# Designing a minibinder against a Sutterellaceae methylated-DNA--protein-cysteine methyltransferase

This site on the Sutterellaceae methylated-DNA--protein-cysteine methyltransferase mixed hydrophobic patches with charged side chains across helices, loops and strands. A binder had to cover the former without burying the latter unpaired. All structures and binding outcomes here were computed, with no affinity measurements behind them.

Target sequence: MSFTALYGEDPERSLWRMPAPWGSLILTECFGTLWQIEPDFTPCETPDAAPEVIARAFAVLEGYLTAPAPAAAHDVTRLFELPRLTNLPEFSRSVLRTLCETAPGTVLSYAEIAAKCGRPGAVAAVSRILASNPFPLLIPCHRAAAAGDIKRFDVTDPATFAPKTWLGQQEFSQIAAWLRLHELAFAA

Starting binder, 94 residues: MKYTDRDLLEALDELYKDMDPDDAWARRNQVEAAFSRVLRKIFGDGIHEKINSSNLTEENIEEMRRLARAEGVTDEEFDLFIEALRKIAEERDR

This is the structural model for those sequences.
């Protein structure tokens, strides 16, 4: 799988921060498209201006952080058409799509996700795929849990969120717990 | 003539060619994000647009390598990223 097959032009990247309750979200733009979302604990002010694709993503994410409802009509609702995701391996695509089909306030175990995607028992693979999700919040990996008994765990406890790291960062579990609590406040 | 990180992506694909495709995709995402964090730590936000021969010094490269190792990036992966950055810096000097 190669990114070079996705583009006919030389890419340039830019990073943009928006405020979030835990600090900020860092959005990467590449080829005029959204490329990555990364939570970060450094606070920031709202930028004065940003490229149109970033400004639209900001609006969707700000709306979600205020009230977690499905995004309204703009490019991020067609997430799997973004260049970052067009050449996903089939199982990885199925895992991420399954999460995008969940309602706010729900949680699936890794075993449930693996089975839904046609590979029952592929729990470790699901864990690695979710840990490498380039679009947290938009692809709601916080709705997945490694806990063996979903009915008995506290959805707000960071220890119930696996993967233990997200893109190599340890502290995502606390953000995932916040996102689950945020969604439960609106699902009730 | 514009430089891209296209050669970097193809080199990473070659590096991971014998891995399960799902694992290779996941590893690539992790390494790319780790390298981005390393760049931000040394150079601050927006450095992808500001890298040139004056700030991509051997001292900064050595510090980036130490930070990348701490994030679990192998020396092989790091060397591919640095080669791409050197090419970008060369293009910006012209």
């Amino acid at each position: 799988m190669s990114f070079t097959a996705l583009y006919g032009e030389d890419p340039e990247r830019s990073l943009w921060r928006m405020p979030a309750p835990w600090g900020s979200l860092i959005l990467t733009e590449c080829f005029g498209t959204l490329w990555q979302i990364e939570p970060d604990f450094t606070p920031c002010e709202t930028p004065d201006a940003a490229p149109e694709v970033i400004a639209r993503a900001f609006a969707v994410l700000e709306g979600y952080l205020t009230a977690p409802a499905p995004a309204a009509a703009h490019d991020v609702t067609r997430l799997f058409e973004l260049p970052r995701l067009t050449n996903l391996p089939e199982f990885s695509r199925s895992v991420l799509r399954t999460l995008c089909e969940t309602a706010p306030g729900t949680v699936l175990s890794y075993a449930e996700i693996a089975a839904k995607c046609g590979r029952p028992g592929a729990v470790a693979a699901v864990s690695r795929i979710l840990a490498s999700n380039p679009f947290p919040l938009l692809i709601p990996c916080h709705r997945a849990a490694a806990a063996g008994d979903i009915k008995r765990f506290d959805v707000t406890d960071p220890a119930t969120f696996a993967p233990k790291t997200w893109l190599g960062q340890q502290e995502f579990s606390q953000i995932a717990a916040w996102l689950r609590l945020h969604e439960l406040a609106f699902a009730a | 003539m514009k430089y891209t990180d296209r050669d970097l992506l193809e080199a990473l694909d070659e590096l991971y060619k014998d891995m399960d495709p799902d694992d290779a995709w996941a590893r690539r995402n992790q390494v790319e994000a780790a390298f981005s964090r390393v760049l931000r730590k040394i150079f601050g936000d927006g450095i992808h647009e500001k890298i040139n021969s004056s700030n991509l010094t051997e001292e900064n490269i050595e510090e980036m390598r130490r930070l990348a190792r701490a994030e679990g990036v192998t020396d092989e992966e790091f060397d591919l990223f640095i080669e791409a950055l050197r090419k970008i810096a060369e293009e910006r000097d012209r």

Each candidate was made from, and compared with, the incumbent, the best design so far. All changes were to the binder.

## Helix 2 and the strand region

The first candidate carried I47V, in a loop with no steady hold on the target. Its predicted grip stayed about the same, and the starting design was retained. Valine found no partner either.

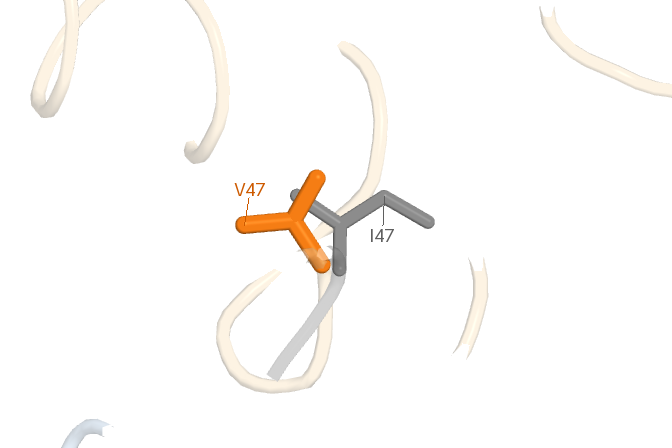
I47V, with no target residue near enough to draw; close-ups show old side chains gray, new ones orange and target residues blue. Here and below, any dashes link polar atoms that lie close in one sampled model; the text goes by what most predictions agree on, which may be fewer bonds.

Next came D13I and R37Q. D13 had no steady contact, while R37 formed a salt bridge with target E38, packed against target Q169 and hydrogen-bonded to the target's L167 backbone. Predicted affinity was reduced. The pose shifted, I13 found no partner and Q37 kept only the backbone bond. Losing the charge pair may have contributed.

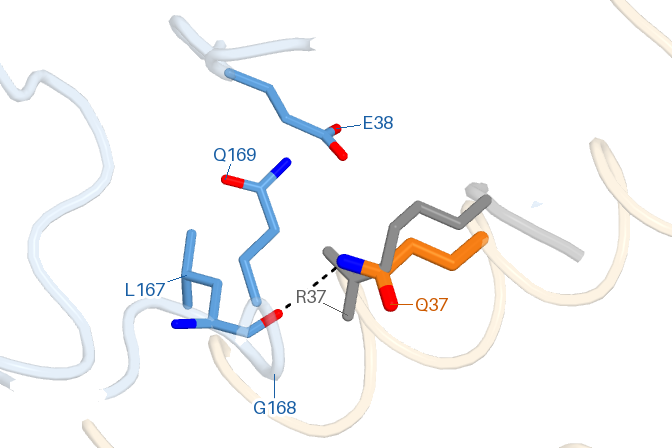
R37Q beside target E38, L167 and Q169.

W25F was paired with E49I. W25 lay against target L88, P89, L96 and P134, and E49 grazed target R13 and S14. The pair seemed to help predicted binding and became the incumbent. In a shifted pose, F25 met target L85, L88 and P89, while I49 packed against target L15. Isoleucine suits strands and hydrophobic neighbours, but neither change could be credited alone.

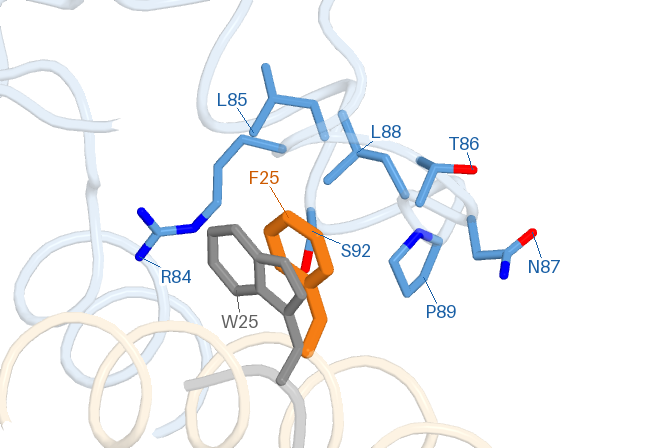
W25F among target L85, L88 and P89.

## Around the target's helices

Another candidate combined D22F and I49L. D22 hydrogen-bonded to the side chain and backbone of target S92, paired with target R119 and touched target F91 and I129; I49 rested on target L15. The predicted grip loosened sharply, and no reliable pose emerged. Phenylalanine could supply none of the aspartate's polar bonds, a plausible cause.

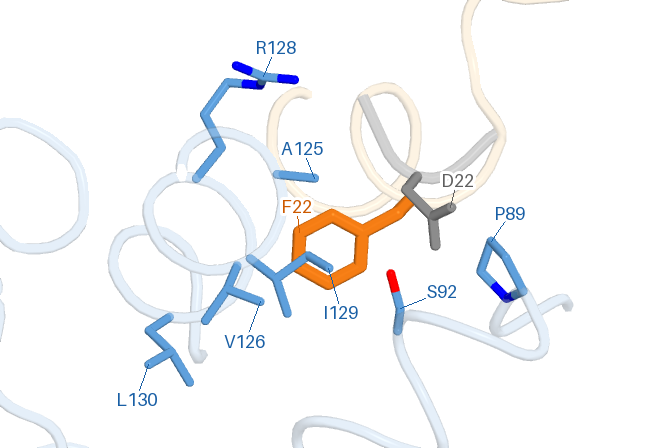
D22F laid onto the earlier pose, near target S92 and I129.

F25I and N55G altered the ring lying on target L85, L88 and P89 and a loop residue without steady contacts. Predicted affinity fell steeply, and the binder could not be placed with confidence. Isoleucine may have filled the patch poorly, or glycine may have made the loop too flexible.

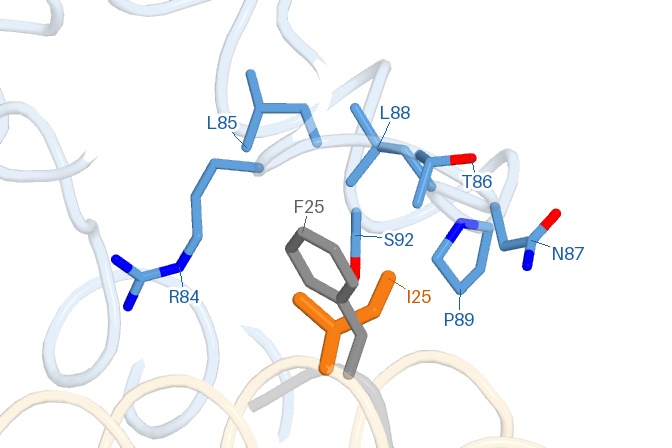
F25I laid onto the earlier pose, by target L85, L88 and P89.

K2E and D22M replaced a lysine that by then had no steady partner and the aspartate bonded to target S92 and R119. They seemed to hurt predicted binding badly, leaving the pose uncertain. Both replacements of D22 were uncharged, which pointed to its carboxylate, although each came with another change.

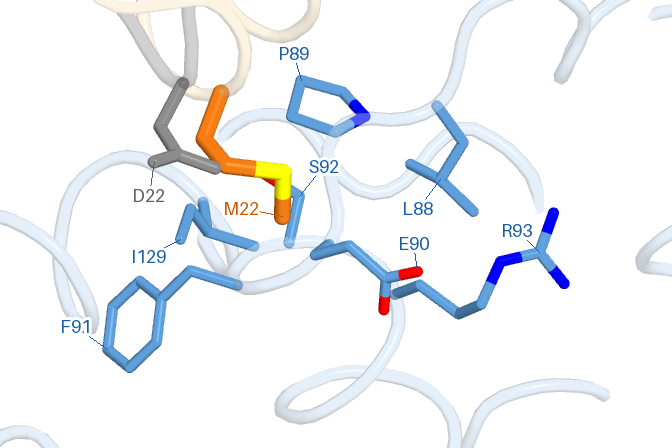
D22M laid onto the earlier pose, near target F91, S92 and I129.

A26V enlarged a side chain that only brushed target R128 and S132. The predicted grip tightened, making this the incumbent. Valine packed against both and against target I129, probably filling space that alanine had left empty. The pose adjusted, bringing binder F25 onto target S92 and L96.

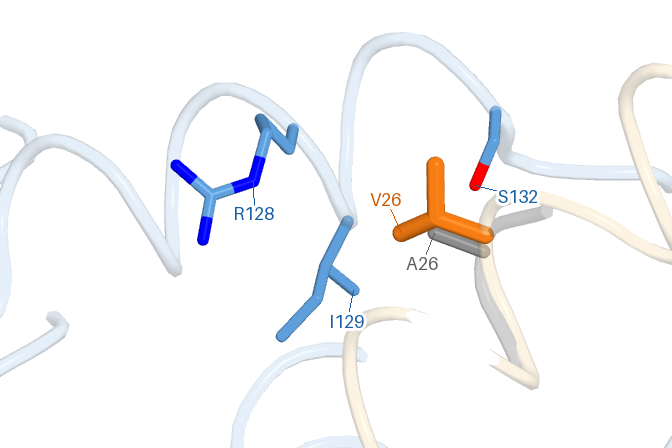
A26V against target R128, I129 and S132.

## The surface around target W35

E32I was tried with I47V. E32 paired with target R13, hydrogen-bonded to target W35 and packed on it and target R84. I47 now shared a backbone hydrogen bond with target R17 and touched target P47. Predicted affinity was essentially unchanged, and the incumbent stayed. I32 kept the packing without the polar bonds, while V47 made only glancing contact. Those bonds may have added little net benefit.

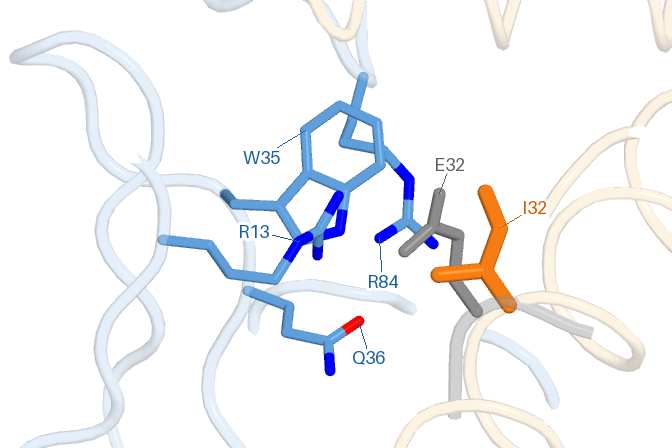
E32I near target R13, W35 and R84.

D5E and F35E followed. D5 touched target F31, and binder F35 had no steady target contact. The changes seemed to help predicted binding and were carried forward. E5 reached target F31, W35 and P83, while E35 remained unengaged. Glutamate's extra methylene may have improved packing, but its effect was not isolated.

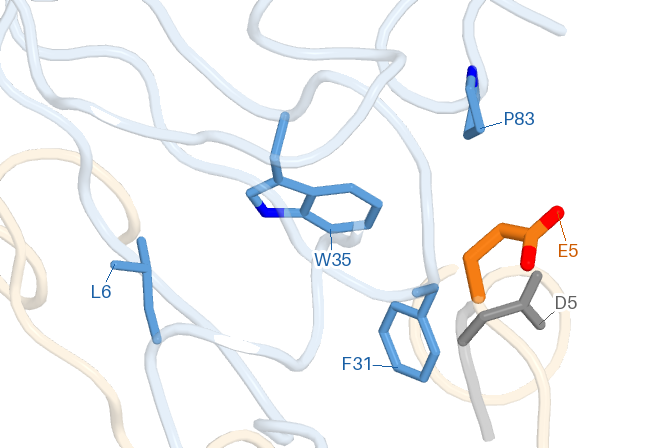
D5E beside target F31, W35 and P83.

## Both flanks of the site

V26S and K50W replaced the valine on target R128, I129 and S132 and a lysine resting on target P11. The predicted grip loosened greatly. The pose moved, S26 held no steady contact, and W50 merely skimmed target Y7 and E9. Serine probably reopened the gap valine had filled, though tryptophan's bulk could also have displaced the binder.

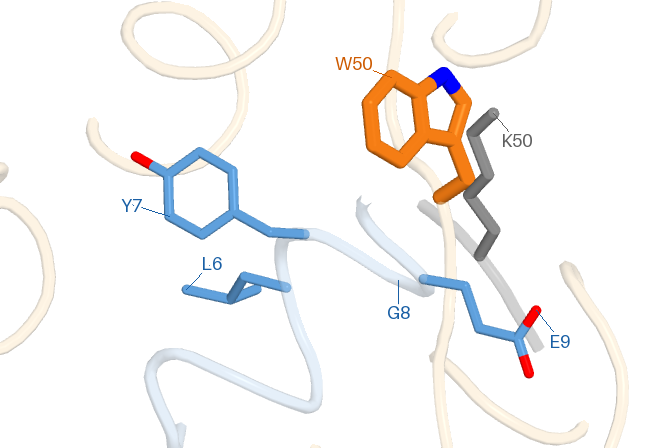
K50W near target Y7 and E9, with the old binder laid onto the new pose.

E5S and L9R both fell in helix 1, where E5 covered target F31, W35 and P83, and L9 shared the latter two. Predicted affinity was greatly reduced. In a shifted pose, S5 scarcely reached the patch; R9 packed on target P83 and bonded to its backbone but left target W35. The new bond apparently could not offset the lost hydrophobic cover.

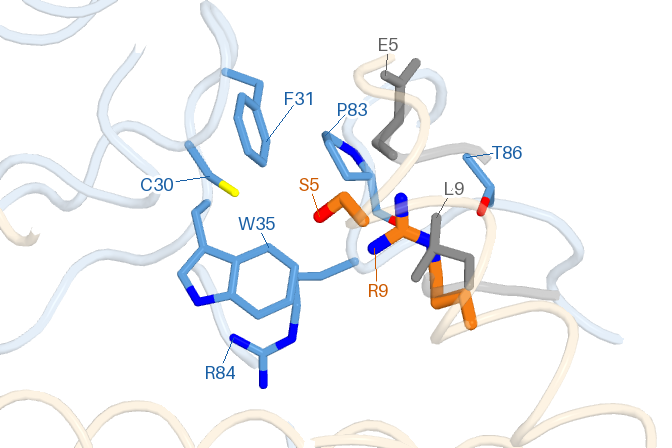
E5S and L9R around target F31, W35 and P83.

P21W and R28D changed a proline resting on target P89 and an arginine just reaching target R84 and L88. They seemed very harmful to predicted binding, and no dependable pose resulted. Tryptophan may have crowded the target's loop, or aspartate may have weakened helix 2; the sparse contacts could not settle it.

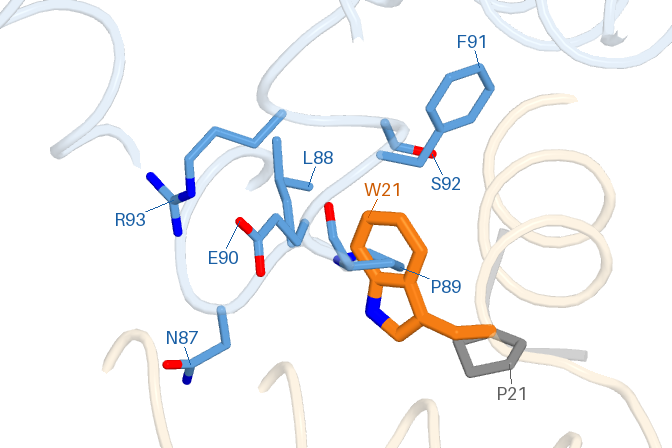
P21W laid onto the earlier pose, beside target L88, P89 and F91.

R40A truncated an arginine that lay across target L15 and I26 and formed a salt bridge with target E38, despite the like charge of nearby target R17. The predicted grip was much loosened. Alanine hardly reached the hydrophobic pair, and binder R37 took up the bridge without rescuing the design. Arginine probably suited this spot by offering both a long aliphatic stem and a charged tip.

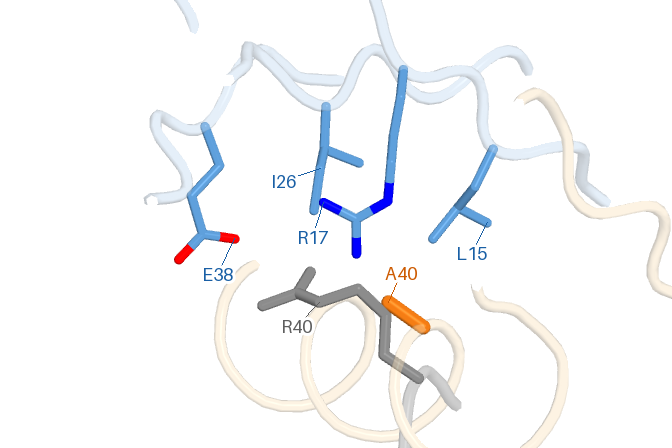
R40A facing target L15, R17, I26 and E38.

V26N and K50I again removed the side chains on target R128, I129 and S132 and on target P11. Predicted affinity dropped sharply, with no trustworthy pose. Asparagine, like serine, may have been too polar for this spot, but K50 had changed in both candidates.

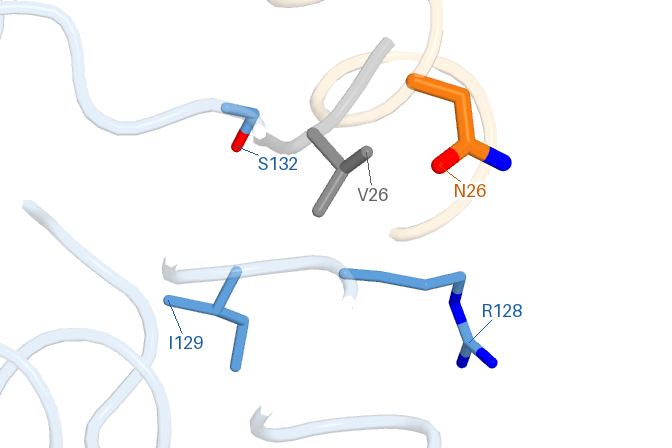
V26N laid onto the earlier pose, by target R128, I129 and S132.

## The loop beside target R17

D45N was combined with I47V. Both original residues bonded to target R17 through their backbones; D45 also formed a salt bridge with it, close to the like-charged target D40, and I47 touched target P47. The changes seemed not to matter for predicted binding and were not kept. The backbone bonds and packing survived, and N45 hydrogen-bonded to target R17, suggesting that the charge was dispensable.

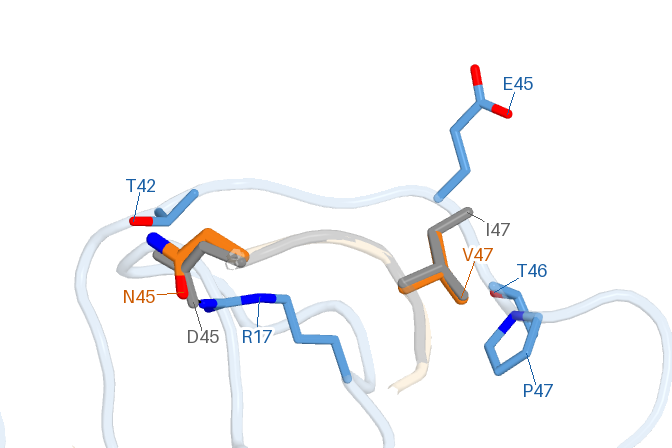
D45N and I47V near target R17 and P47.

L9S and D45T replaced the leucine on target W35 and P83 and the aspartate holding target R17. The predicted grip weakened greatly. The pose shifted, and neither new residue kept a steady contact. Serine was probably too small and polar for the patch, and branched threonine may have suited the loop less well than asparagine.

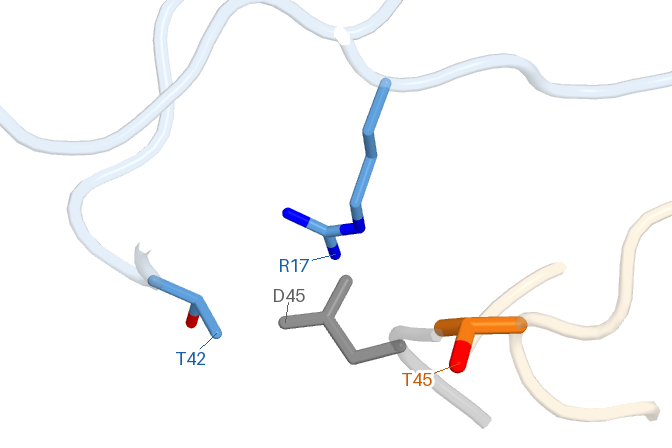
D45T near target R17 and T42.

## What the target wants

The best design was the incumbent established by D5E and F35E, which also carried W25F, E49I and A26V. It was predicted to bind far better than the start, with a confidently modelled interface.

Final sequence: MKYTERDLLEALDELYKDMDPDDAFVRRNQVEAAESRVLRKIFGDGIHIKINSSNLTEENIEEMRRLARAEGVTDEEFDLFIEALRKIAEERDR

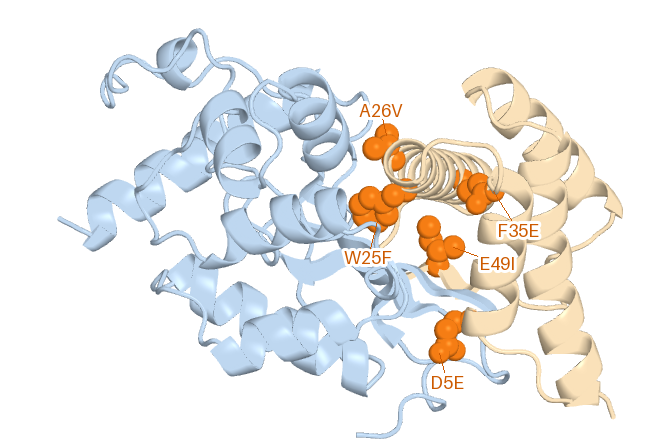
The final complex, target pale blue and binder pale orange, with side chains that differ from the start as orange spheres.

The predictions favor a binder whose helix 2 offers a small hydrophobic residue at 26 against target I129, and an arginine at 40 spanning target L15, I26 and E38. Single changes supported both.

Paired changes suggest keeping a carboxylate at binder 22 for target S92 and R119, an aromatic ring at 25 by target L88, proline at 21 and arginine at 37. They also favor glutamate at 5 and leucine at 9 over the target's F31, W35 and P83 patch. Isoleucine at 49 suits target L15, where the binder's backbone pairs with the target's strand.

Binder positions 32, 45 and 47 tolerated isoleucine, asparagine and valine respectively. The predictions argue against shortening R40 and, less directly, against hydrophobic replacements for D22 or polar residues at 9 and 26.